# Reshaping a Nanobody Surface for a RidA Family Protein

The target is a RidA family protein from Sphingomonadaceae.

Target sequence, numbered from its first residue: MASKPPLSPVRFAGSTAYISGQLPRGGDGKIITGDMRDQTRQALANLEAILKSEGLELADVVKVTAWITDADAMAEFNSVYREYFAEPYPTRSTIVSALVVPDALVEVEAVAYRNSK

Starting nanobody, the first template, numbered sequentially rather than by an antibody scheme: QVQLVESGGGLVQAGGSLRLSCAASGRTSSINIMGWFRQAQGKEREFVATIILKIGITYYTNSVKGRFTISRDDATNTVYLQMNSLKPEDTAIYYCAASLEKQGPYGWLDDAYNYWGQGTQVTVSS

Predicted structure:
Amino acid sequence: MASKPPLSPVRFAGSTAYISGQLPRGGDGKIITGDMRDQTRQALANLEAILKSEGLELADVVKVTAWITDADAMAEFNSVYREYFAEPYPTRSTIVSALVVPDALVEVEAVAYRNSK
Amino acid sequence: QVQLVESGGGLVQAGGSLRLSCAASGRTSSINIMGWFRQAQGKEREFVATIILKIGITYYTNSVKGRFTISRDDATNTVYLQMNSLKPEDTAIYYCAASLEKQGPYGWLDDAYNYWGQGTQVTVSS
């Protein structure tokens, strides 16, 4: 039986929210089956849920870091990414790397800013 | 101190429907997440559904998606589980659970929940 990992889903420093990397976990906590498009959509939906729980939205994200397991899937990643983000886009780093969790193709980390006005 | 009381369990034939209710009482203003778990005889308790009360976002285990709906009553701290198209493998004791945690990314884990009800039996016959 799994237990909660030793991390916060989100943590604020002043108005800045640091959001833990989101894996494409479905509602039961397992990595969903599917290709890069499917998994990117799930990971970004998970990110959006954390933002909403703090009264934030995707438009408040200022920086994204993404790890993908296959460089050839970059176009698929971007196609879904532009369904979720719009101008002005967050700054972004995208890196090819293995991920710790088996079957995960993508992980997305975000930094958001709470605009008090 | 929060107390949870489930109701609505019973015996139903496969293909039928049941609606479970979970009434929360006590210091309920601090509850942010409520969920349903189930335990079949001889099995580990498993996640069924969760709802983040503030924003209404819901999550489901894959085996119940499209058949079960978690919802809340706006006027009370009552959460429902509408179970449609029931199958014999849905037979279990169903537990309501509540969490003080603000975010729900671990709502499928038992240790994300602070309070648990006593359970209500659901039996689906073929």

Every structure and binding outcome described here is the output of a structure prediction model, not a laboratory measurement.

## 1. p.Lys54His and p.Tyr106Val

This mutant carries two substitutions. Lys54, in CDR2, has no steady contact with the target. Tyr106, in CDR3, lies against target residues Lys4, Pro5, Leu7 and Pro9.

Of the two, the template is the better predicted binder, by a plain margin, and it stays unchanged. The model does not settle on a placement for the mutant, so its new contacts cannot be read. A likely reason is that valine is smaller than tyrosine and has no aromatic ring to cover those four residues, but the histidine may also contribute.

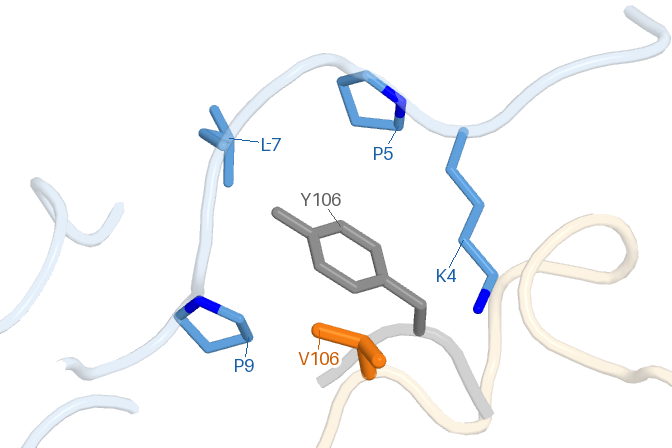
Close-up of p.Tyr106Val, with the old side chain in gray, the new one in orange and target residues Lys4, Pro5, Leu7 and Pro9 in blue. In every panel, a dashed line is a polar contact in that particular model; the text follows the consensus of the predictions, so the two can differ.

## 2. p.Trp108Thr

Trp108, in CDR3, rests on target residues Asp28 and Gly29. The substitution replaces its large aromatic side chain with a small, polar one.

Applied to this template, p.Trp108Thr yields a predictably looser binder in the model's ranking, a plain loss, and is not kept. The mutant's pose is uncertain, so no replacement contacts can be listed. Threonine probably offers too little surface to stand in for the indole ring.

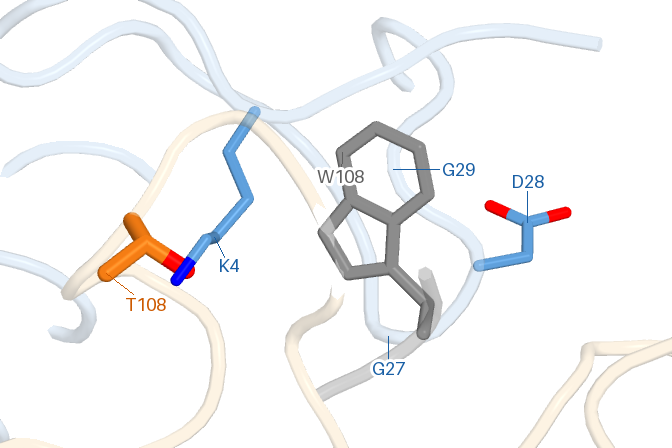
Close-up of p.Trp108Thr, with the mutant laid onto the earlier design's pose near target residues Lys4, Gly27, Asp28 and Gly29.

## 3. p.Ile55Glu

Ile55, in CDR2, packs against target Lys52. Glutamate brings a negative charge to a position facing a lysine, at the price of a hydrophobic side chain.

Per the model, p.Ile55Glu probably lowers affinity for the target, and plainly so; the template keeps Ile55. No reliable pose emerges, so there is no evidence that a salt bridge with Lys52 forms. The loss of hydrophobic contact is the likelier explanation.

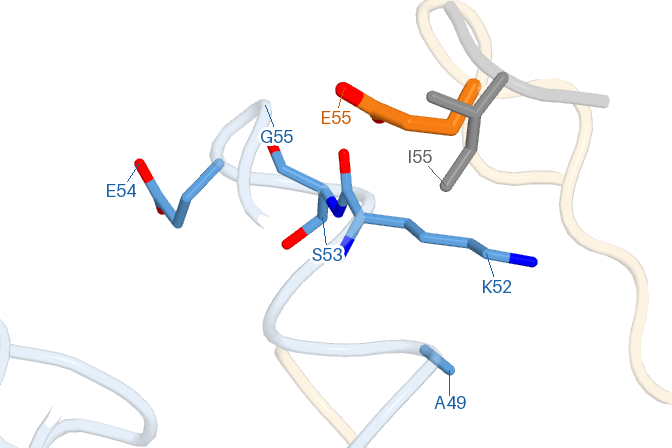
Close-up of p.Ile55Glu, with target residues Ala49, Lys52, Ser53, Glu54 and Gly55.

## 4. p.Gln103Met and p.Tyr106Trp

Both substitutions are in CDR3. Gln103 packs on target Pro9 and Val10 and hydrogen-bonds to Glu54. Tyr106 covers Lys4, Pro5, Leu7 and Pro9, as before.

Scored together, p.Gln103Met and p.Tyr106Trp receive a predicted verdict of plain loss, and the template stands. The model again leaves the interface unresolved. Methionine's side chain cannot replace glutamine's hydrogen bond to Glu54, which may matter here, but the pair does not show how much each substitution costs.

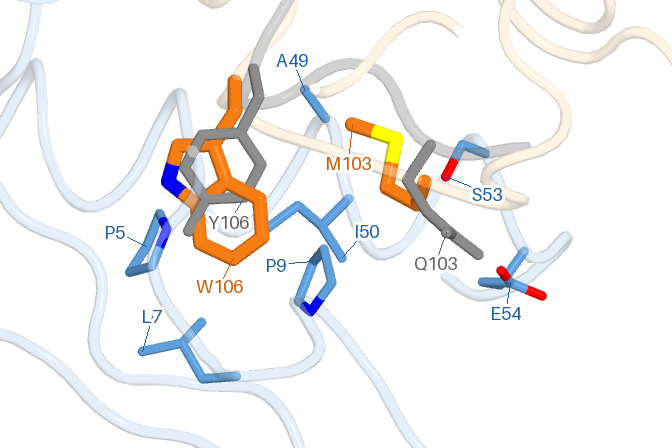
Close-up of p.Gln103Met and p.Tyr106Trp, with target residues Pro5, Leu7, Pro9, Ala49, Ile50, Ser53 and Glu54.

## 5. p.Pro105Met

Pro105, in CDR3, touches only target Pro9. Methionine is longer, flexible and still hydrophobic.

Of the two, the mutant is the better predicted binder, by a large margin, and p.Pro105Met is carried forward in the new template. Met105 keeps Pro9 and adds Gln22 and Ile50. Nearby, Gln103 gains packing on Ile50 and a hydrogen bond to Ser53, while Tyr106 gives up Pro9. The longer hydrophobic side chain probably helps by reaching more of the surface around Pro9 and Ile50.

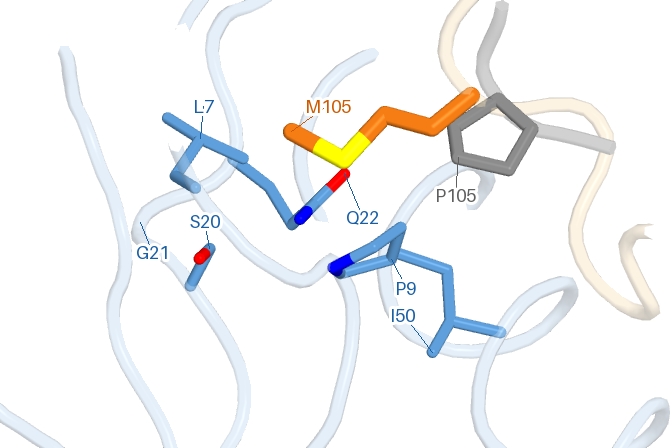
Close-up of p.Pro105Met, with target residues Leu7, Pro9, Ser20, Gly21, Gln22 and Ile50.

## 6. p.Met105Pro and p.Trp108Tyr

One substitution returns position 105 to proline, replacing the methionine that touches Pro9, Gln22 and Ile50. The other exchanges Trp108, which packs on Asp28 and Gly29, for a smaller aromatic residue.

Applied to this template, the pair yields a much looser predicted binder, and neither change is kept. Tyr108 retains both of its predecessor's contacts, whereas Pro105 loses Gln22. Elsewhere, Glu101 loses its salt bridge with Lys4, and Gln103 trades its packing on Pro9 and Val10 for a hydrogen bond to Lys4. Losing methionine's reach probably accounts for part of the drop, in line with the previous mutant; the share due to tyrosine is unknown.

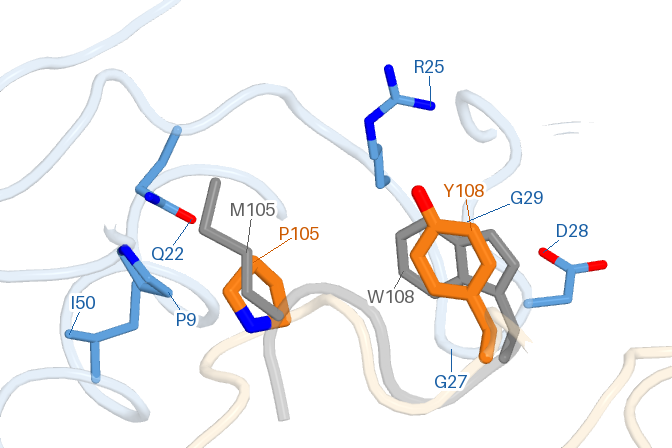
Close-up of p.Met105Pro and p.Trp108Tyr, with target residues Pro9, Gln22, Arg25, Gly27, Asp28, Gly29 and Ile50.

## 7. p.Ile55Phe and p.Tyr59Asp

Both positions are in CDR2. Ile55 packs on target Lys52, and Tyr59 packs on Gly27.

Per the model, this double substitution probably lowers affinity for the target by a large amount, so the template is retained. Phe55 keeps Lys52 and adds Ser53. Asp59 still touches Gly27, and the binder's Asn62 gains a hydrogen bond to Asp28, but Ile57 loses its contact with Ala49. One possible cause is that Asp59 brings a negative charge close to the target's own Asp28; the contributions of the two changes remain tangled.

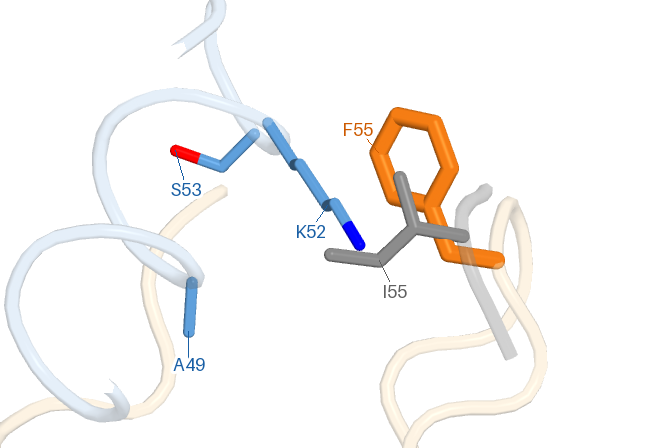
Close-up of p.Ile55Phe, with target residues Ala49, Lys52 and Ser53.

## 8. p.Tyr59Met and p.Lys102Pro

Tyr59, in CDR2, packs on target Gly27. Lys102, in CDR3, forms a salt bridge with Glu54. The mutant replaces the first with a flexible hydrophobic residue and the second with an uncharged, rigid one.

Scored as a pair, p.Tyr59Met and p.Lys102Pro draw a predicted verdict of large loss, and the template does not change. The mutant has no dependable pose from which to read contacts. Proline cannot form the salt bridge with Glu54, a probable part of the cost, though the methionine may add to it.

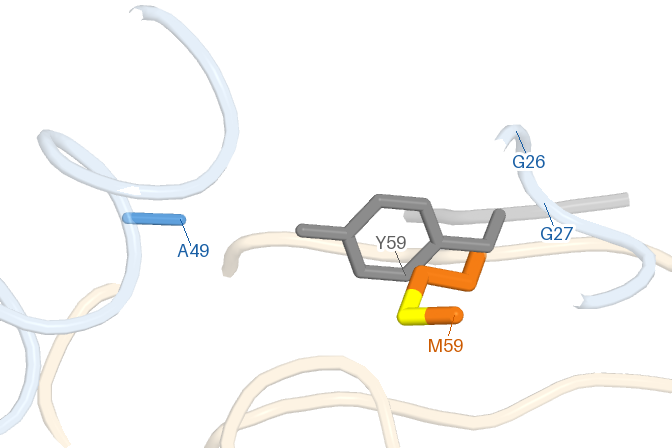
Close-up of p.Tyr59Met, with target residues Gly26, Gly27 and Ala49.

## 9. p.Gln103His and p.Asp110Glu

In the template, Gln103 packs on target Pro9, Val10 and Ile50 and hydrogen-bonds to Ser53 and Glu54. Asp110, also in CDR3, has no steady contact, and its substitution preserves the negative charge.

Of the two, the mutant is the better predicted binder, by a plain margin, and both substitutions enter the template. His103 keeps the packing and the hydrogen bond to Glu54. It now packs on Ser53 and Glu54 as well, though its hydrogen bond to Ser53 is gone. Lys102 also packs on Glu54. Histidine plausibly suits this mixed patch because its ring is both aromatic and polar. Glu110 remains without a contact, but its contribution is not tested separately.

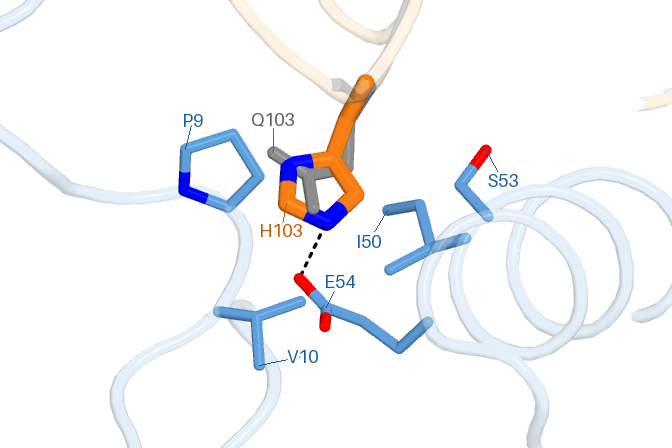
Close-up of p.Gln103His, with target residues Pro9, Val10, Ile50, Ser53 and Glu54.

## 10. p.Gly104Pro

Gly104, between His103 and Met105 in CDR3, makes no steady contact. Proline replaces the most flexible residue with a rigid one.

Applied to this template, p.Gly104Pro yields a looser predicted binder, a plain loss, and Gly104 stays. Pro104 itself gains no steady contact. Met105 adds Leu7 and Ser20, Glu110 reaches target Met1, and His103 loses its packing on Ser53. These contacts do not explain the result; a strained loop is possible but not shown.

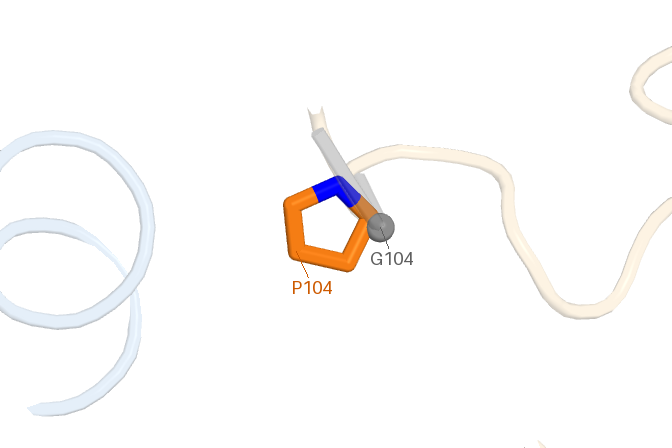
Close-up of p.Gly104Pro, where no target residue is close enough to be drawn.

## 11. p.Glu101Asp, p.Gly104Val and p.Met105Arg

Three CDR3 substitutions come together. Glu101 packs on target Lys4 and forms a salt bridge with it, Gly104 has no steady contact, and Met105 packs on Pro9, Gln22 and Ile50.

Per the model, the combination probably lowers affinity for the target by a large amount, and none of it is kept. Asp101 preserves the salt bridge but not the packing, and Val104 touches nothing steadily. Arg105 keeps Pro9 and hydrogen-bonds to the backbone of Gly21, but loses Gln22 and Ile50. A charged side chain is probably a poor substitute for methionine beside Pro9 and Ile50, although the three effects cannot be separated.

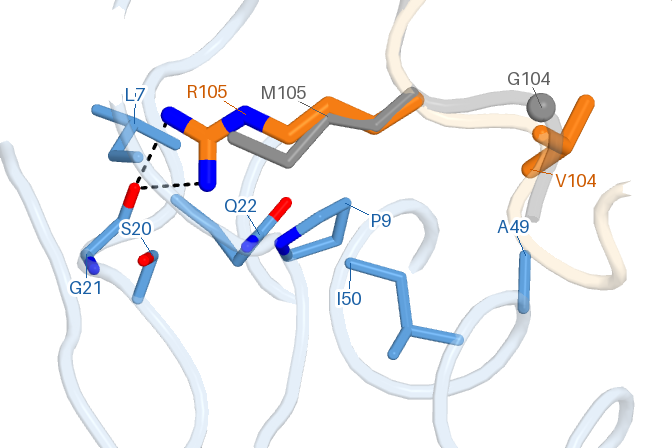
Close-up of p.Gly104Val and p.Met105Arg, with target residues Leu7, Pro9, Ser20, Gly21, Gln22, Ala49 and Ile50.

## 12. p.Lys102Pro

This substitution, seen earlier alongside p.Tyr59Met, now stands alone. Lys102 packs on target Glu54 and forms a salt bridge with it.

Scored on its own, p.Lys102Pro receives a predicted verdict of plain loss; the template keeps its lysine. Pro102 makes only slight contact with Ser53, and Glu101 loses its packing on Lys4. The simplest inference is that Glu54 is left without its positively charged partner.

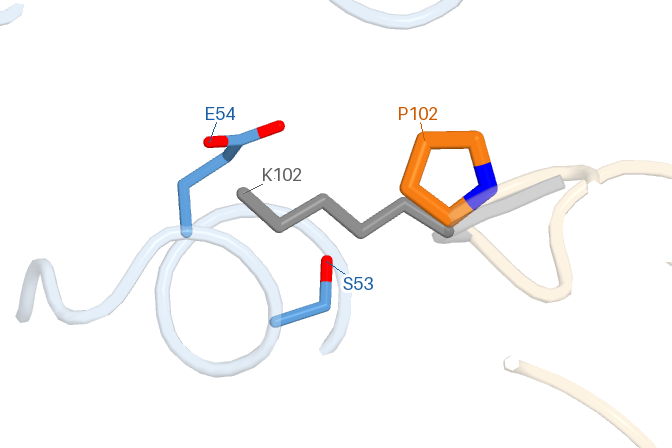
Close-up of p.Lys102Pro, with target residues Ser53 and Glu54.

## 13. p.Ile55Thr, p.Ile57Ala and p.Asp111Asn

Two of these substitutions trim CDR2, where Ile55 packs on target Lys52 and Ile57 on Ala49. The third removes a charge in CDR3: Asp111 packs on Ser3 and Lys4, and its side chain hydrogen-bonds to the backbone of Lys4.

Of the two, the template is by far the better predicted binder, and it remains in place. Thr55 still touches Lys52, and Asn111 reproduces all of its predecessor's contacts, but Ala57 loses Ala49. Lys54 gains a hydrogen bond to the backbone of Ser53 and Met105 gains Ser20, while Glu101 no longer packs on Lys4. The reduced hydrophobic surface in CDR2 is a plausible cause, not an isolated one.

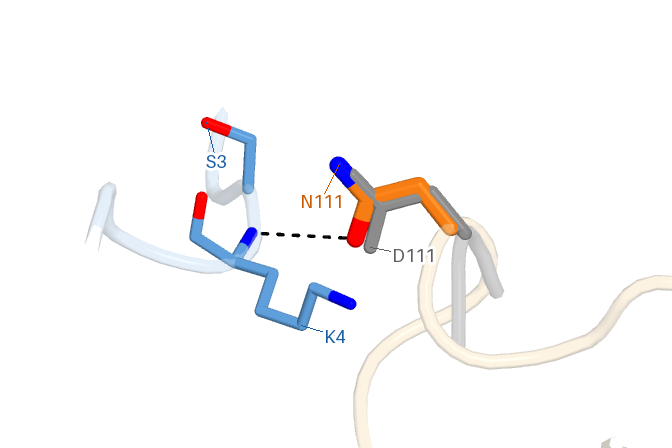
Close-up of p.Asp111Asn, with target residues Ser3 and Lys4.

## 14. p.Gly104Pro, p.Tyr106Phe and p.Ala112Leu

Proline returns at position 104, now with two partners. Gly104 has no steady contact, Tyr106 packs on target Lys4, Pro5 and Leu7, and Ala112, late in CDR3, makes slight contact with Lys4.

Applied together, these substitutions yield a binder predicted to be about equivalent to the template, which is left as it was. Pro104 now packs on Ala49 and Ile50, Phe106 keeps all three contacts, and Leu112 still meets Lys4 only slightly. In exchange, Glu101 loses both its packing and its salt bridge with Lys4, and His103 loses Ile50. Gains and losses may simply offset each other.

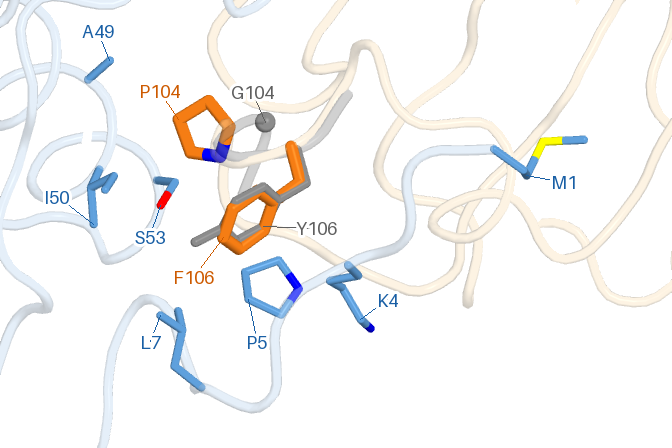
Close-up of p.Gly104Pro and p.Tyr106Phe, with target residues Met1, Lys4, Pro5, Leu7, Ala49, Ile50 and Ser53.

## 15. p.Glu101Tyr

Glu101 packs on target Lys4 and forms a salt bridge with it. Tyrosine replaces the charge with a large, polar aromatic group.

Per the model, p.Glu101Tyr probably lowers affinity for the target, a plain loss, and Glu101 remains in the template. Tyr101 packs on Lys4 and hydrogen-bonds to it, while the backbone of Lys102 gains a hydrogen bond to Ser53. Contact is therefore maintained; the missing negative charge opposite Lys4 is a possible reason for the drop.

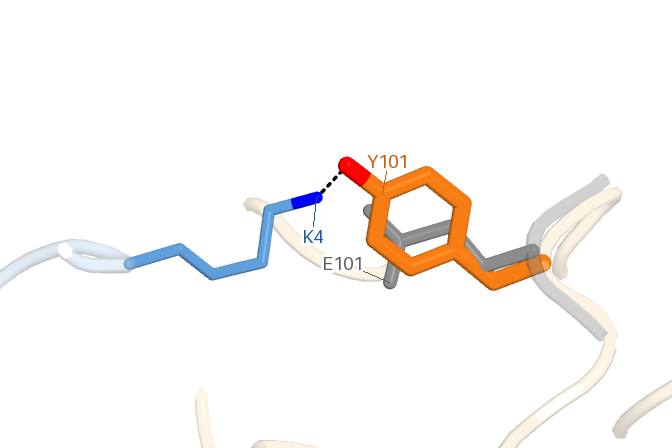
Close-up of p.Glu101Tyr, with target residue Lys4.

## 16. p.Gly104Pro, p.Gly107Thr and p.Ala112Leu

Proline 104 and leucine 112 appear together again, this time with Tyr106 untouched and threonine at position 107. In the template, neither glycine has a steady contact, and Ala112 meets target Lys4 only slightly.

Scored as a set, the three substitutions earn a predicted verdict of plain gain, and all are carried into the template. Pro104 packs on Ala49, Ile50 and Ser53, Leu112 packs on Lys4, and Met105 adds Ser20. Thr107 touches nothing steadily. Glu101 loses its contacts with Lys4, and His103 loses Ile50. Added hydrophobic contact from Pro104 and Leu112 probably contributes, but the role of Thr107 is unclear.

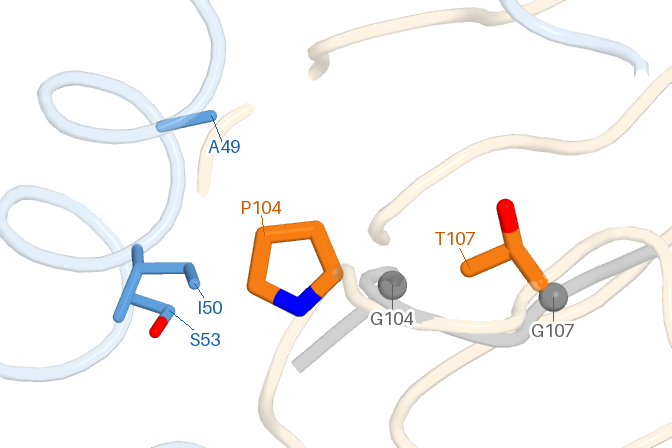
Close-up of p.Gly104Pro and p.Gly107Thr, with target residues Ala49, Ile50 and Ser53.

## 17. p.Tyr106Trp and p.Thr107Gly

Tyr106 packs on target Lys4, Pro5 and Leu7. Thr107 has no steady contact, and its substitution restores the earlier glycine.

Of the two, the template is the better predicted binder, by a large margin, and it keeps both residues. Trp106 holds the three contacts and adds Pro9, yet Met105 loses Ser20 and Asp111 loses its packing on Lys4. The bulkier tryptophan may disturb its neighbors, but the loss of Thr107 could also matter.

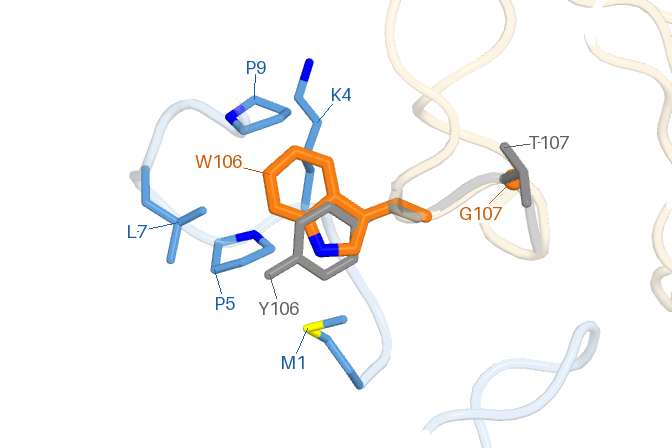
Close-up of p.Tyr106Trp and p.Thr107Gly, with target residues Met1, Lys4, Pro5, Leu7 and Pro9.

## 18. p.Leu109Trp

Leu109, in CDR3, packs on target Ala2, Ser3 and Lys4. Tryptophan is also hydrophobic, but much larger.

Applied to this template, p.Leu109Trp yields a looser predicted binder, a plain loss, and is not adopted. Trp109 touches the same three residues, but Asp111 loses its packing on Ser3 and Lys4 and its hydrogen bond to the Lys4 backbone. The extra bulk probably costs more at Asp111 than it gains at position 109.

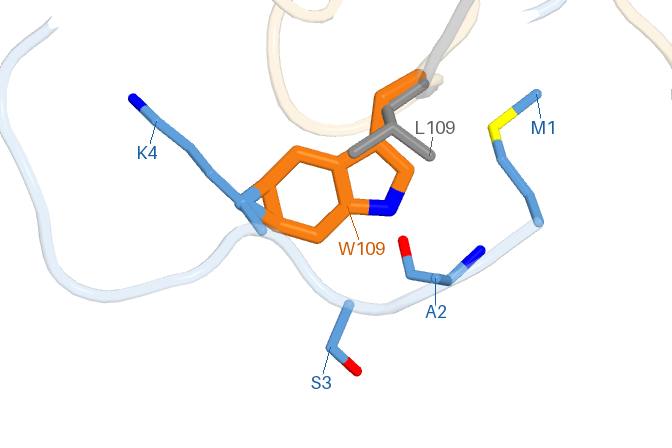
Close-up of p.Leu109Trp, with target residues Met1, Ala2, Ser3 and Lys4.

## The resulting design

The best design overall is the template formed in mutant 16. It carries p.Gln103His, p.Gly104Pro, p.Pro105Met, p.Gly107Thr, p.Asp110Glu and p.Ala112Leu, and is predicted to bind far better than the starting nanobody.

Final sequence: QVQLVESGGGLVQAGGSLRLSCAASGRTSSINIMGWFRQAQGKEREFVATIILKIGITYYTNSVKGRFTISRDDATNTVYLQMNSLKPEDTAIYYCAASLEKHPMYTWLEDLYNYWGQGTQVTVSS

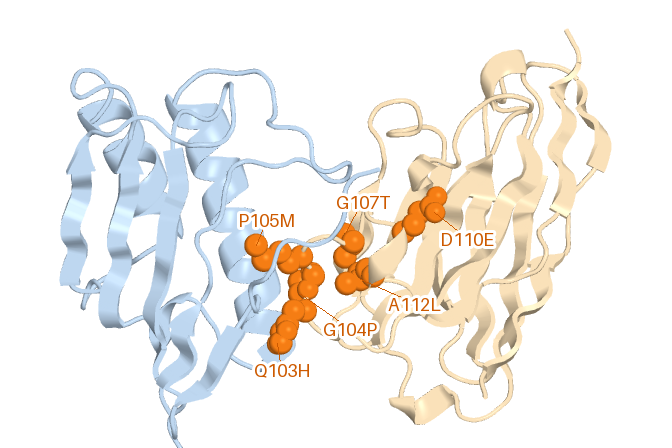
The whole final complex, with the target in pale blue, the binder in pale orange and the side chains that differ from the start shown as orange spheres.

## What this target wants from a binder

The predictions favor a CDR3-led interface supported by CDR2. The clearest lesson is at position 105, which wants a long, flexible, hydrophobic side chain near target Pro9 and Ile50. Methionine alone brings a large predicted gain, while proline and arginine both fall well short in combined mutants.

Position 102 favors a positive charge facing Glu54, and proline is predicted to lose there even alone. Position 103 appears to suit a polar side chain that can hydrogen-bond to Glu54; histidine serves in the best design, though its gain is shared with p.Asp110Glu.

Aromatic residues suit positions 106 and 108. Tyr106 is the safest choice at its site: phenylalanine is tolerated in company, while valine and tryptophan appear only in losing combinations. Trp108 should not be cut to threonine, and tyrosine is unproven. At position 109, leucine is preferred to tryptophan, whose bulk coincides with the loss of Asp111's contacts.

In CDR2, Ile55 is best left hydrophobic: glutamate loses alone, and phenylalanine and threonine lose in company. Ile57 and Tyr59 also merit caution, although their substitutions were never isolated.

Proline at position 104 depends on context. It loses alone, but belongs to a winning set with Thr107 and Leu112. Glu101 is similarly ambiguous: tyrosine loses there, yet the best design has no steady contact from Glu101. The broader advice is to avoid removing the charge that meets Glu54, placing charge where hydrophobic packing is needed, or adding bulk that disturbs neighboring contacts.